The starting design is a 64-residue minibinder that lays two helices against a DUF1641 domain-containing protein from Planococcaceae.

Target sequence: MEKAKAPIVIGLDEKSWEEKIDKVEKWFGQLLMIQASFRQLAEQTAGKIGEAHIKTAVLRMAENAKEHEQQIGELYKAIGRDSSDTRRKAGELMGKMSDALDNLQTMLGGTTGYWKELHQLHLLNLNAMSAFGMAEQLGLALGLSNVVDIVFPILHDKQKNHMLLQEYTLEIGAVSVLYDRDFD

Starting design: SKIIVLIRFLRLLYSLYLETRAAYRAVEEYGYNVGKQKEFLKKLAKKQLKFIIKSYKEMLEEEQ

Predicted complex (target, then binder):
């Protein structure tokens, strides 16, 4: 595959290139934090789900998220940067995220069963979708074809997650609320 | 059940359309070499479409 020779959407002089790569690196840092949060929530949510078909799907989302998180290291390499400092910061934040996730779930209190957990995962997946979508557009703008090639399959998986989480929250929400029942 | 997999496939195609359209509009407004940039986007969209079609076939197999 040939790499892009020139930026797709903006013109850059030589002095500006490194500044733009700095901005992309900062975005990858946010991307890693969002992705690590999603992976941890997916793992925790899978542990709470009773319905087998939903649990299996969320476990698959969590397994895919581990792979996505590793691929962010490849994004850093694609722009000639190192992810180790951001990974350390993400690990420190993830150690505190259990309390933050519990607080978010409490704020959504009054809903029954694991609809609340799936809803929170759905929202965080949407945040990840937006972040990877932006990373793709940044890669396109700067002609970073390796960035685009790494991001698109991840974004594709997040889009599939989005559809499934929408479906599952609708499937269990009404019955859980109206009849105080879990799905088999 | 095969119908819902088809609908998911159509939603993925719509997403690719939006991503590609956004890039095309940016190239038209801000591109330095619009002809080459559009050709690159066309080749990329074809590659990404093939990826989505492969994903659709896998989803059909899983659905039974």
């Amino acid at each position: 595959m040939e790499k892009a020779k020139a930026p797709i959407v903006i013109g850059l002089d030589e002095k500006s290139w490194e500044e733009k790569i700095d901005k992309v690196e900062k975005w990858f840092g946010q991307l890693l934090m969002i992705q690590a949060s999603f992976r941890q929530l997916a793992e925790q949510t899978a542990g709470k789900i009773g319905e087998a078909h939903i649990k299996t799907a969320v476990l698959r989302m969590a397994e895919n998220a581990k792979e996505h998180e590793q691929q962010i290291g490849e994004l850093y390499k694609a722009i000639g940067r190192d992810s180790s400092d951001t990974r350390r910061k993400a690990g420190e934040l993830m150690g505190k995220m259990s309390d933050a996730l519990d607080n978010l779930q409490t704020m959504l209190g009054g809903t029954t069963g694991y609809w609340k957990e799936l809803h929170q995962l759905h929202l965080l997946n949407l945040n990840a979708m937006s972040a990877f979508g932006m990373a793709e557009q940044l890669g396109l703008a700067l002609g970073l074809s390796n960035v685009v090639d790494i991001v698109f399959p991840i974004l594709h998986d997040k889009q599939k997650n989005h559809m499934l989480l929408q479906e599952y929250t609708l499937e269990i929400g009404a019955v859980s609320v109206l009849y105080d029942r879990d799905f088999d | 059940s095969k119908i819902i997999v088809l609908i998911r496939f159509l939603r993925l195609l719509y997403s690719l359309y939006l991503e590609t359209r956004a890039a095309y509009r940016a190239v038209e407004e801000y591109g330095y070499n619009v002809g080459k940039q559009k050709e690159f986007l066309k080749k990329l969209a074809k590659k990404q479409l093939k990826f989505i079609i492969k994903s659709y076939k896998e989803m059909l197999e899983e659905e039974q």

The binder's first helix meets the target's Leu140, Gln159 and Met163, while its second runs along Leu140, Val148, Phe152 and His156. The connecting loop rests against a loop near the target's N-terminus. Every structure and outcome here comes from prediction rather than measurement. Each design makes one swap in the parent sequence, meaning the best so far, and is compared with it.

Problem: Binder Leu41, in the second helix, rests against target Leu140. Does L41I leave the target bound more firmly in the prediction than the starting design does?

Solution: Yes, far more firmly, as modelled, and this design becomes the parent sequence. Ile41 still meets Leu140. Elsewhere, binder Tyr32 shifts from target Gly11 to Leu12, and binder Gln37 and Glu19 gain packing against target Ile10 and Glu136, respectively. Isoleucine branches closer to the backbone than leucine, which may seat the binder a little differently.

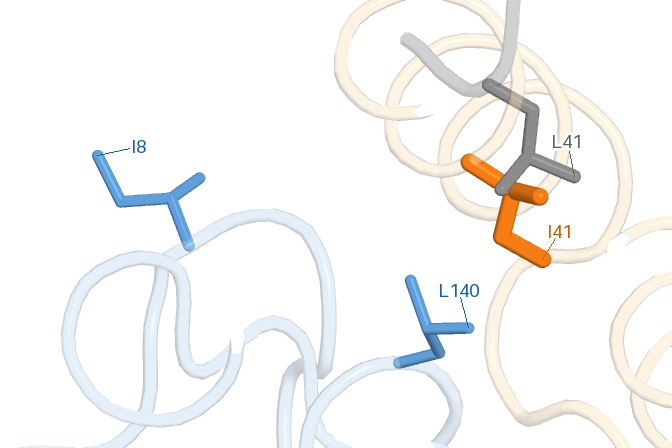
L41I is shown with the old side chain gray, the new one orange, and target Ile8 and Leu140 blue. Only one of the repeated predictions is pictured each time, with dashes for its possible hydrogen bonds; a bond that most other predictions lack is treated as absent in the text.

Problem: Binder Leu44, a turn further along, lies against target Leu140 and Val148. Estimate whether L44K improves, impairs, or maintains binding.

Solution: It is predicted to improve binding, and the swap is kept. Lys44 retains both contacts, packs against and hydrogen-bonds to target Ser145, and forms a salt bridge with Asp149. Lysine probably suits this edge of a hydrophobic patch because its carbon chain covers the nonpolar surface while its charged tip reaches polar neighbours.

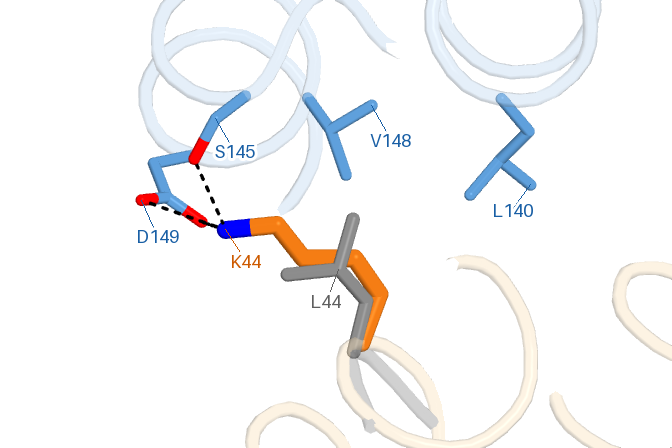
L44K is shown with target Leu140, Ser145, Val148 and Asp149.

Problem: Binder Glu19, in the first helix, sits against target Glu136, with a hydrogen bond to Gln159 and a backbone hydrogen bond to Gln137. Good or bad for predicted binding: E19R?

Solution: Good, by the computation, so E19R joins the parent sequence. Arg19 forms a salt bridge with Glu136, keeps the backbone bond and reaches target Phe152 and Leu155, while binder Ser15 now bonds to Gln159. Turning charge repulsion into attraction is the likely benefit, perhaps helped by the added packing.

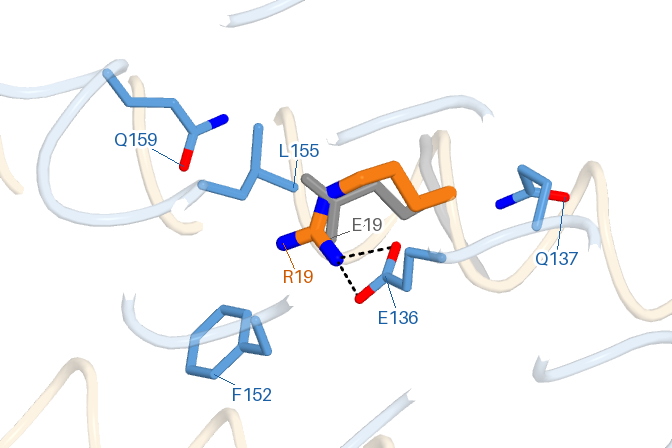
E19R is shown with target Glu136, Gln137, Phe152, Leu155 and Gln159.

Problem: Consider I52V, where the binder's second helix touches target Phe152. Does it raise, lower, or preserve binding?

Solution: It roughly preserves modelled binding, and the parent sequence stands. The shorter valine only grazes target Phe152 and His156. Binder Arg19 also loses its packing on Phe152, and Gln37 on target Val9, so these contacts appear to have some slack.

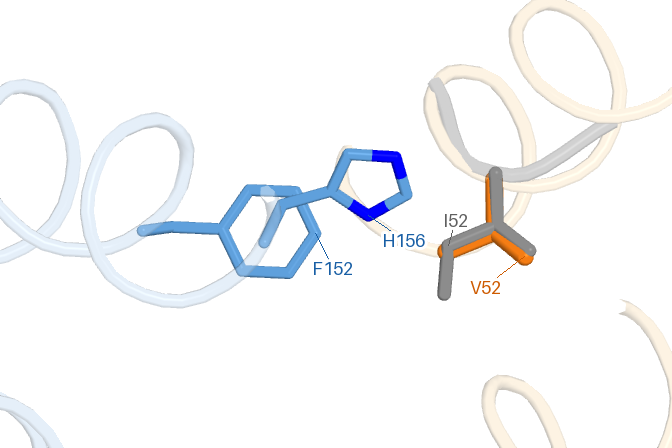
I52V is shown with target Phe152 and His156.

Problem: Binder Ser55, in the second helix, touches and hydrogen-bonds to target His156. Would you expect S55D to hold the target more firmly than the parent sequence does?

Solution: No, about as firmly in the prediction, so Ser55 stays. Aspartate keeps both interactions and adds a salt bridge to target Lys160, while binder Phe51 slips off target Pro153. The new bridge may only repay the cost of stripping water from its charges.

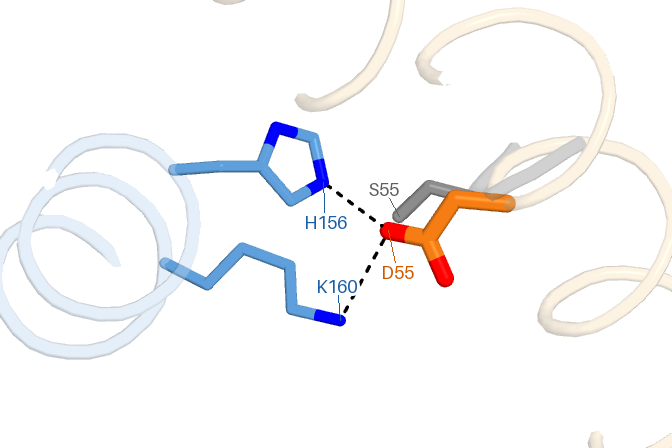
S55D is shown with target His156 and Lys160.

Problem: Binder Arg11, in the first helix, lies on target Met163 and hydrogen-bonds to Gln166. Is R11I likely to improve, impair, or maintain binding?

Solution: It is expected to maintain binding, and is not adopted. Isoleucine still covers Met163 but gives up the hydrogen bond, which suggests that this bond contributes little.

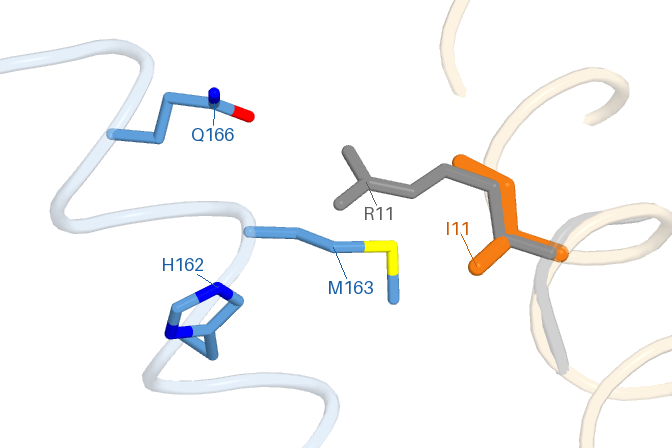
R11I is shown with target His162, Met163 and Gln166.

Problem: R11Q gives the same binder position, beside target Met163 and Gln166, a neutral polar side chain. Is that good or bad for binding?

Solution: Neither, as modelled, and Arg11 remains. Glutamine also touches Met163 without bonding to Gln166. Quite different side chains evidently supply this packing, and the positive charge seems optional.

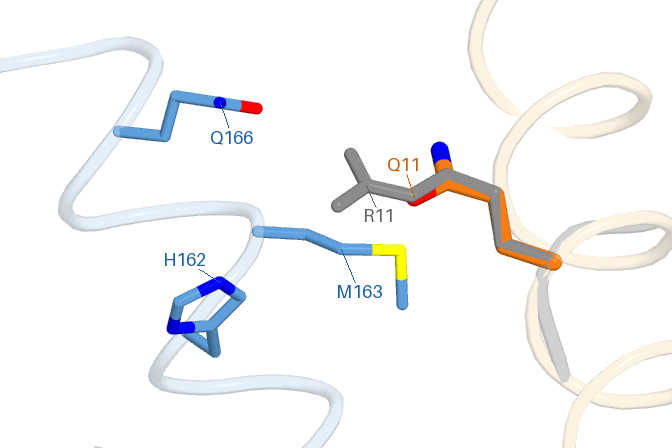
R11Q is shown with target His162, Met163 and Gln166.

Problem: Binder Ile4, early in the first helix, leans on target Glu167. Does I4T raise, lower, or preserve binding?

Solution: It preserves predicted binding, leaving the parent sequence unchanged. Threonine hardly reaches Glu167, so this peripheral contact probably matters little.

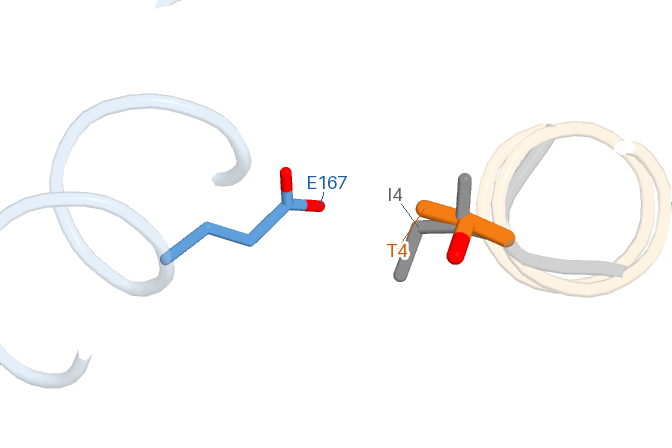
I4T is shown with target Glu167.

Problem: Binder Gln48, in the second helix, hydrogen-bonds to target Glu136 and lies against Phe152. What is your guess: does Q48Y leave the target more firmly bound?

Solution: No, the computed grip is about the same, and Gln48 stays. Tyrosine touches target Val148 and Phe152, and hydrogen-bonds to the Asp149 side chain and the backbone of Val148 and Asp149. However, the Glu136 bond disappears, as does binder Arg19's packing on Phe152, so gains and losses may cancel.

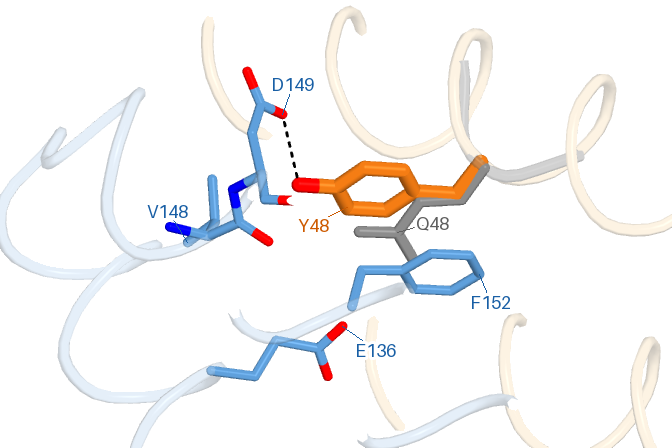
Q48Y is shown with target Glu136, Val148, Asp149 and Phe152.

Problem: Binder Lys36, early in the second helix, contacts Val9 in the target's N-terminal loop. Estimate whether the charge reversal K36E improves, impairs, or maintains binding.

Solution: It likely maintains binding, according to the prediction, and is set aside. Glutamate also rests on Val9, a nonpolar partner that presumably cares little about the sign of the charge.

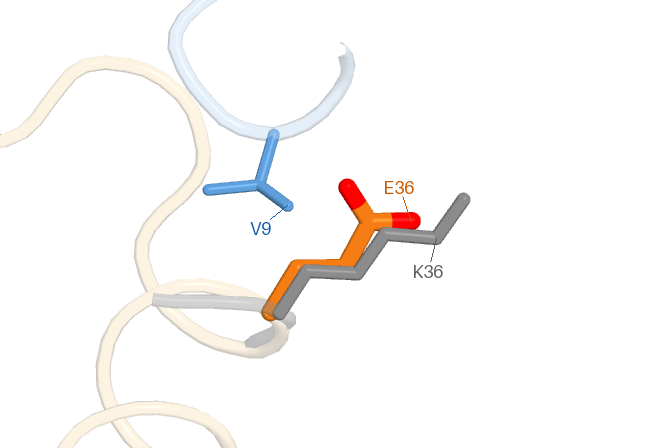
K36E is shown with target Val9.

Problem: Binder Lys36, against target Val9, can instead become larger while staying positive. Good or bad for binding: K36R?

Solution: Neither good nor bad in the model, so lysine remains. Arginine leaves Val9 and merely brushes target Ile8, suggesting that this position's packing is dispensable.

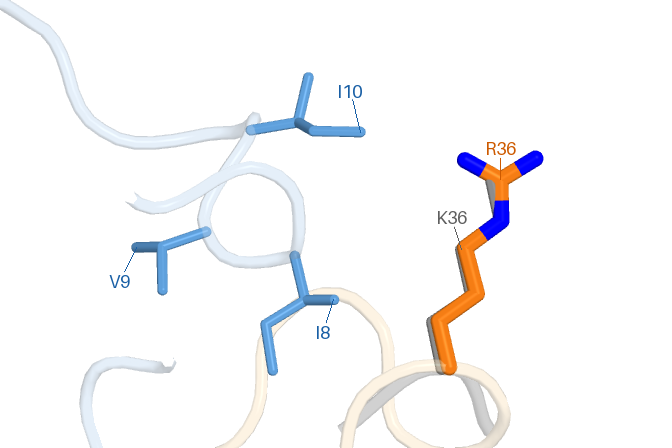
K36R is shown with target Ile8, Val9 and Ile10.

Problem: Consider N33M in the binder's loop, where asparagine only skims target Ile8, Val9 and Ile10. Does it raise, lower, or preserve binding?

Solution: It preserves computed binding and is not carried forward. Methionine settles against Val9, but binder Tyr32 loses its contact with Ile10, so one hydrophobic contact may simply replace another.

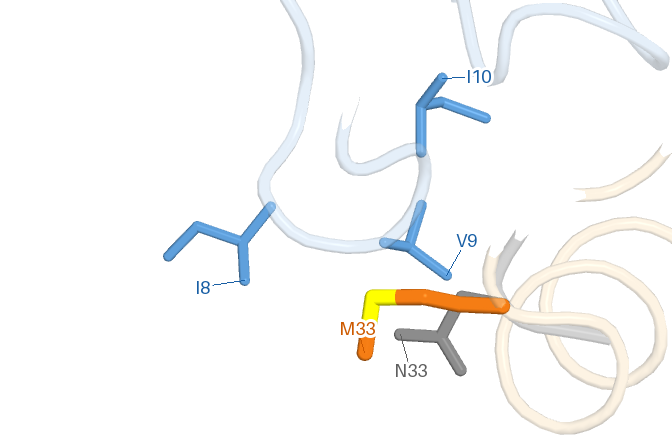
N33M is shown with target Ile8, Val9 and Ile10.

Problem: K36L puts a fully nonpolar side chain where the binder's lysine meets target Val9. Do you think the target is bound more firmly than with the parent sequence?

Solution: No, it is predicted to be held about as firmly, and Lys36 stays. Leucine touches Val9 too, apparently offering no more than lysine's carbon chain does.

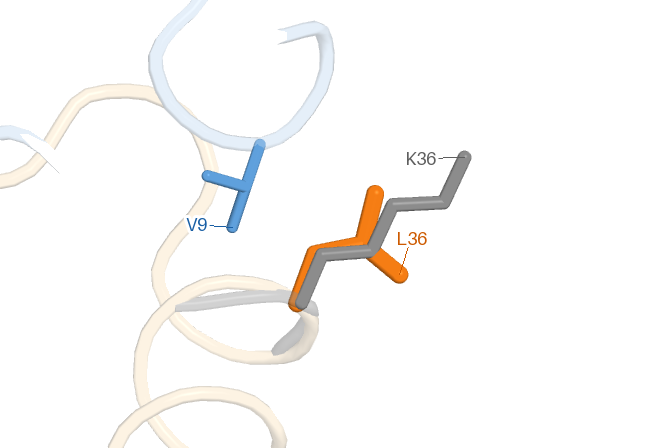
K36L is shown with target Val9.

Problem: Binder Phe51, in the second helix, spans target Phe152, Pro153 and His156. Judge whether F51I improves, impairs, or maintains binding.

Solution: It is expected to maintain binding, and the parent sequence keeps Phe51. Isoleucine holds Phe152 and His156 but misses Pro153. Binder Ser55 stops packing against His156, while binder Asn33 gains contact with target Val9. An aromatic ring seems unnecessary here.

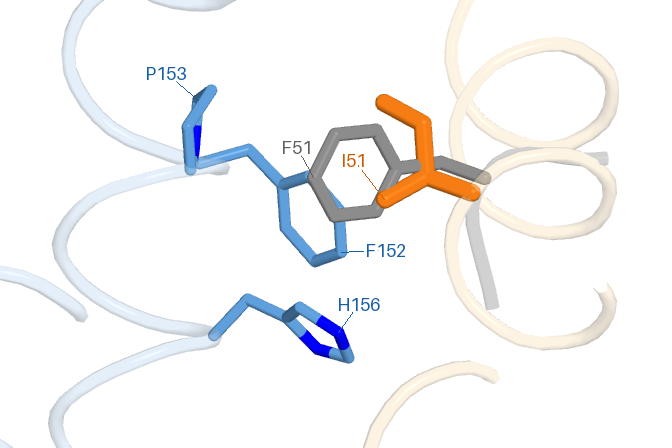
F51I is shown with target Phe152, Pro153 and His156.

Problem: Tyr32, in the binder's loop, sits against target Ile10 and Leu12. Good or bad for binding: Y32M?

Solution: Neither, as predicted, and Tyr32 is retained. Methionine meets target Gly11 instead, and binder Asn33 picks up target Val9. The two loops may have several comparable ways to fit together.

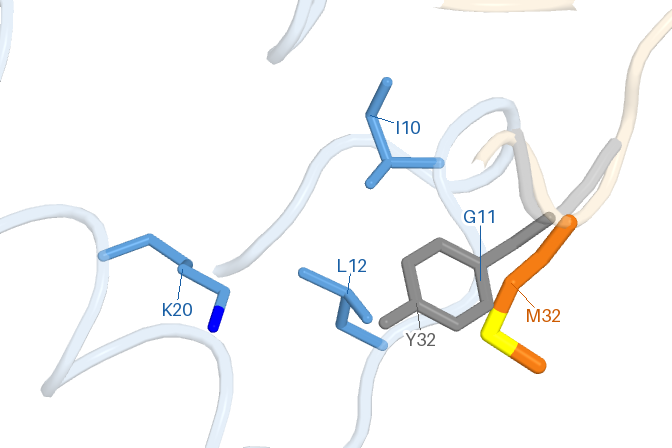
Y32M is shown with target Ile10, Gly11, Leu12 and Lys20.

The best design overall carries L41I, L44K and E19R. It ranks far above the starting design, and its interface is predicted with confidence.

Final design: SKIIVLIRFLRLLYSLYLRTRAAYRAVEEYGYNVGKQKEFIKKKAKKQLKFIIKSYKEMLEEEQ

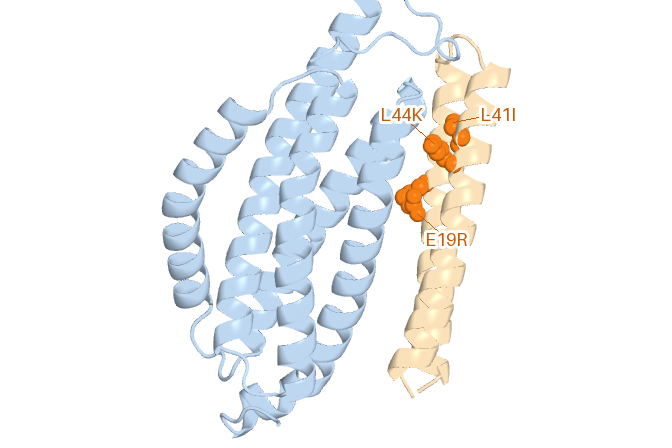
The final complex shows the target in pale blue and the binder in pale orange, with the side chains from E19R, L41I and L44K as orange spheres.

The predictions favor a binder that covers this target's hydrophobic helical surface and complements the acidic residues beside it. That means isoleucine at binder position 41 against target Leu140, lysine at 44 reaching across Val148 to Ser145 and Asp149, and arginine at 19 paired with Glu136. Around them, binder Gln48, Phe51, Ile52 and Ser55 cover target Phe152 and His156, each tolerating the one alternative tried. Binder Arg8 and Lys47 pair with target Glu167 and Asp149, and binder Leu12 and Phe40 add hydrophobic packing, though no swap tests these four.

The predictions argue against placing an acidic side chain beside target Glu136, and against settling for leucine at binder position 41 or 44. They show little preference among the residues tried at binder positions 4, 11, 32, 33 and 36. Nor do they reward every added salt bridge or hydrogen bond, so weigh each new contact against those it displaces.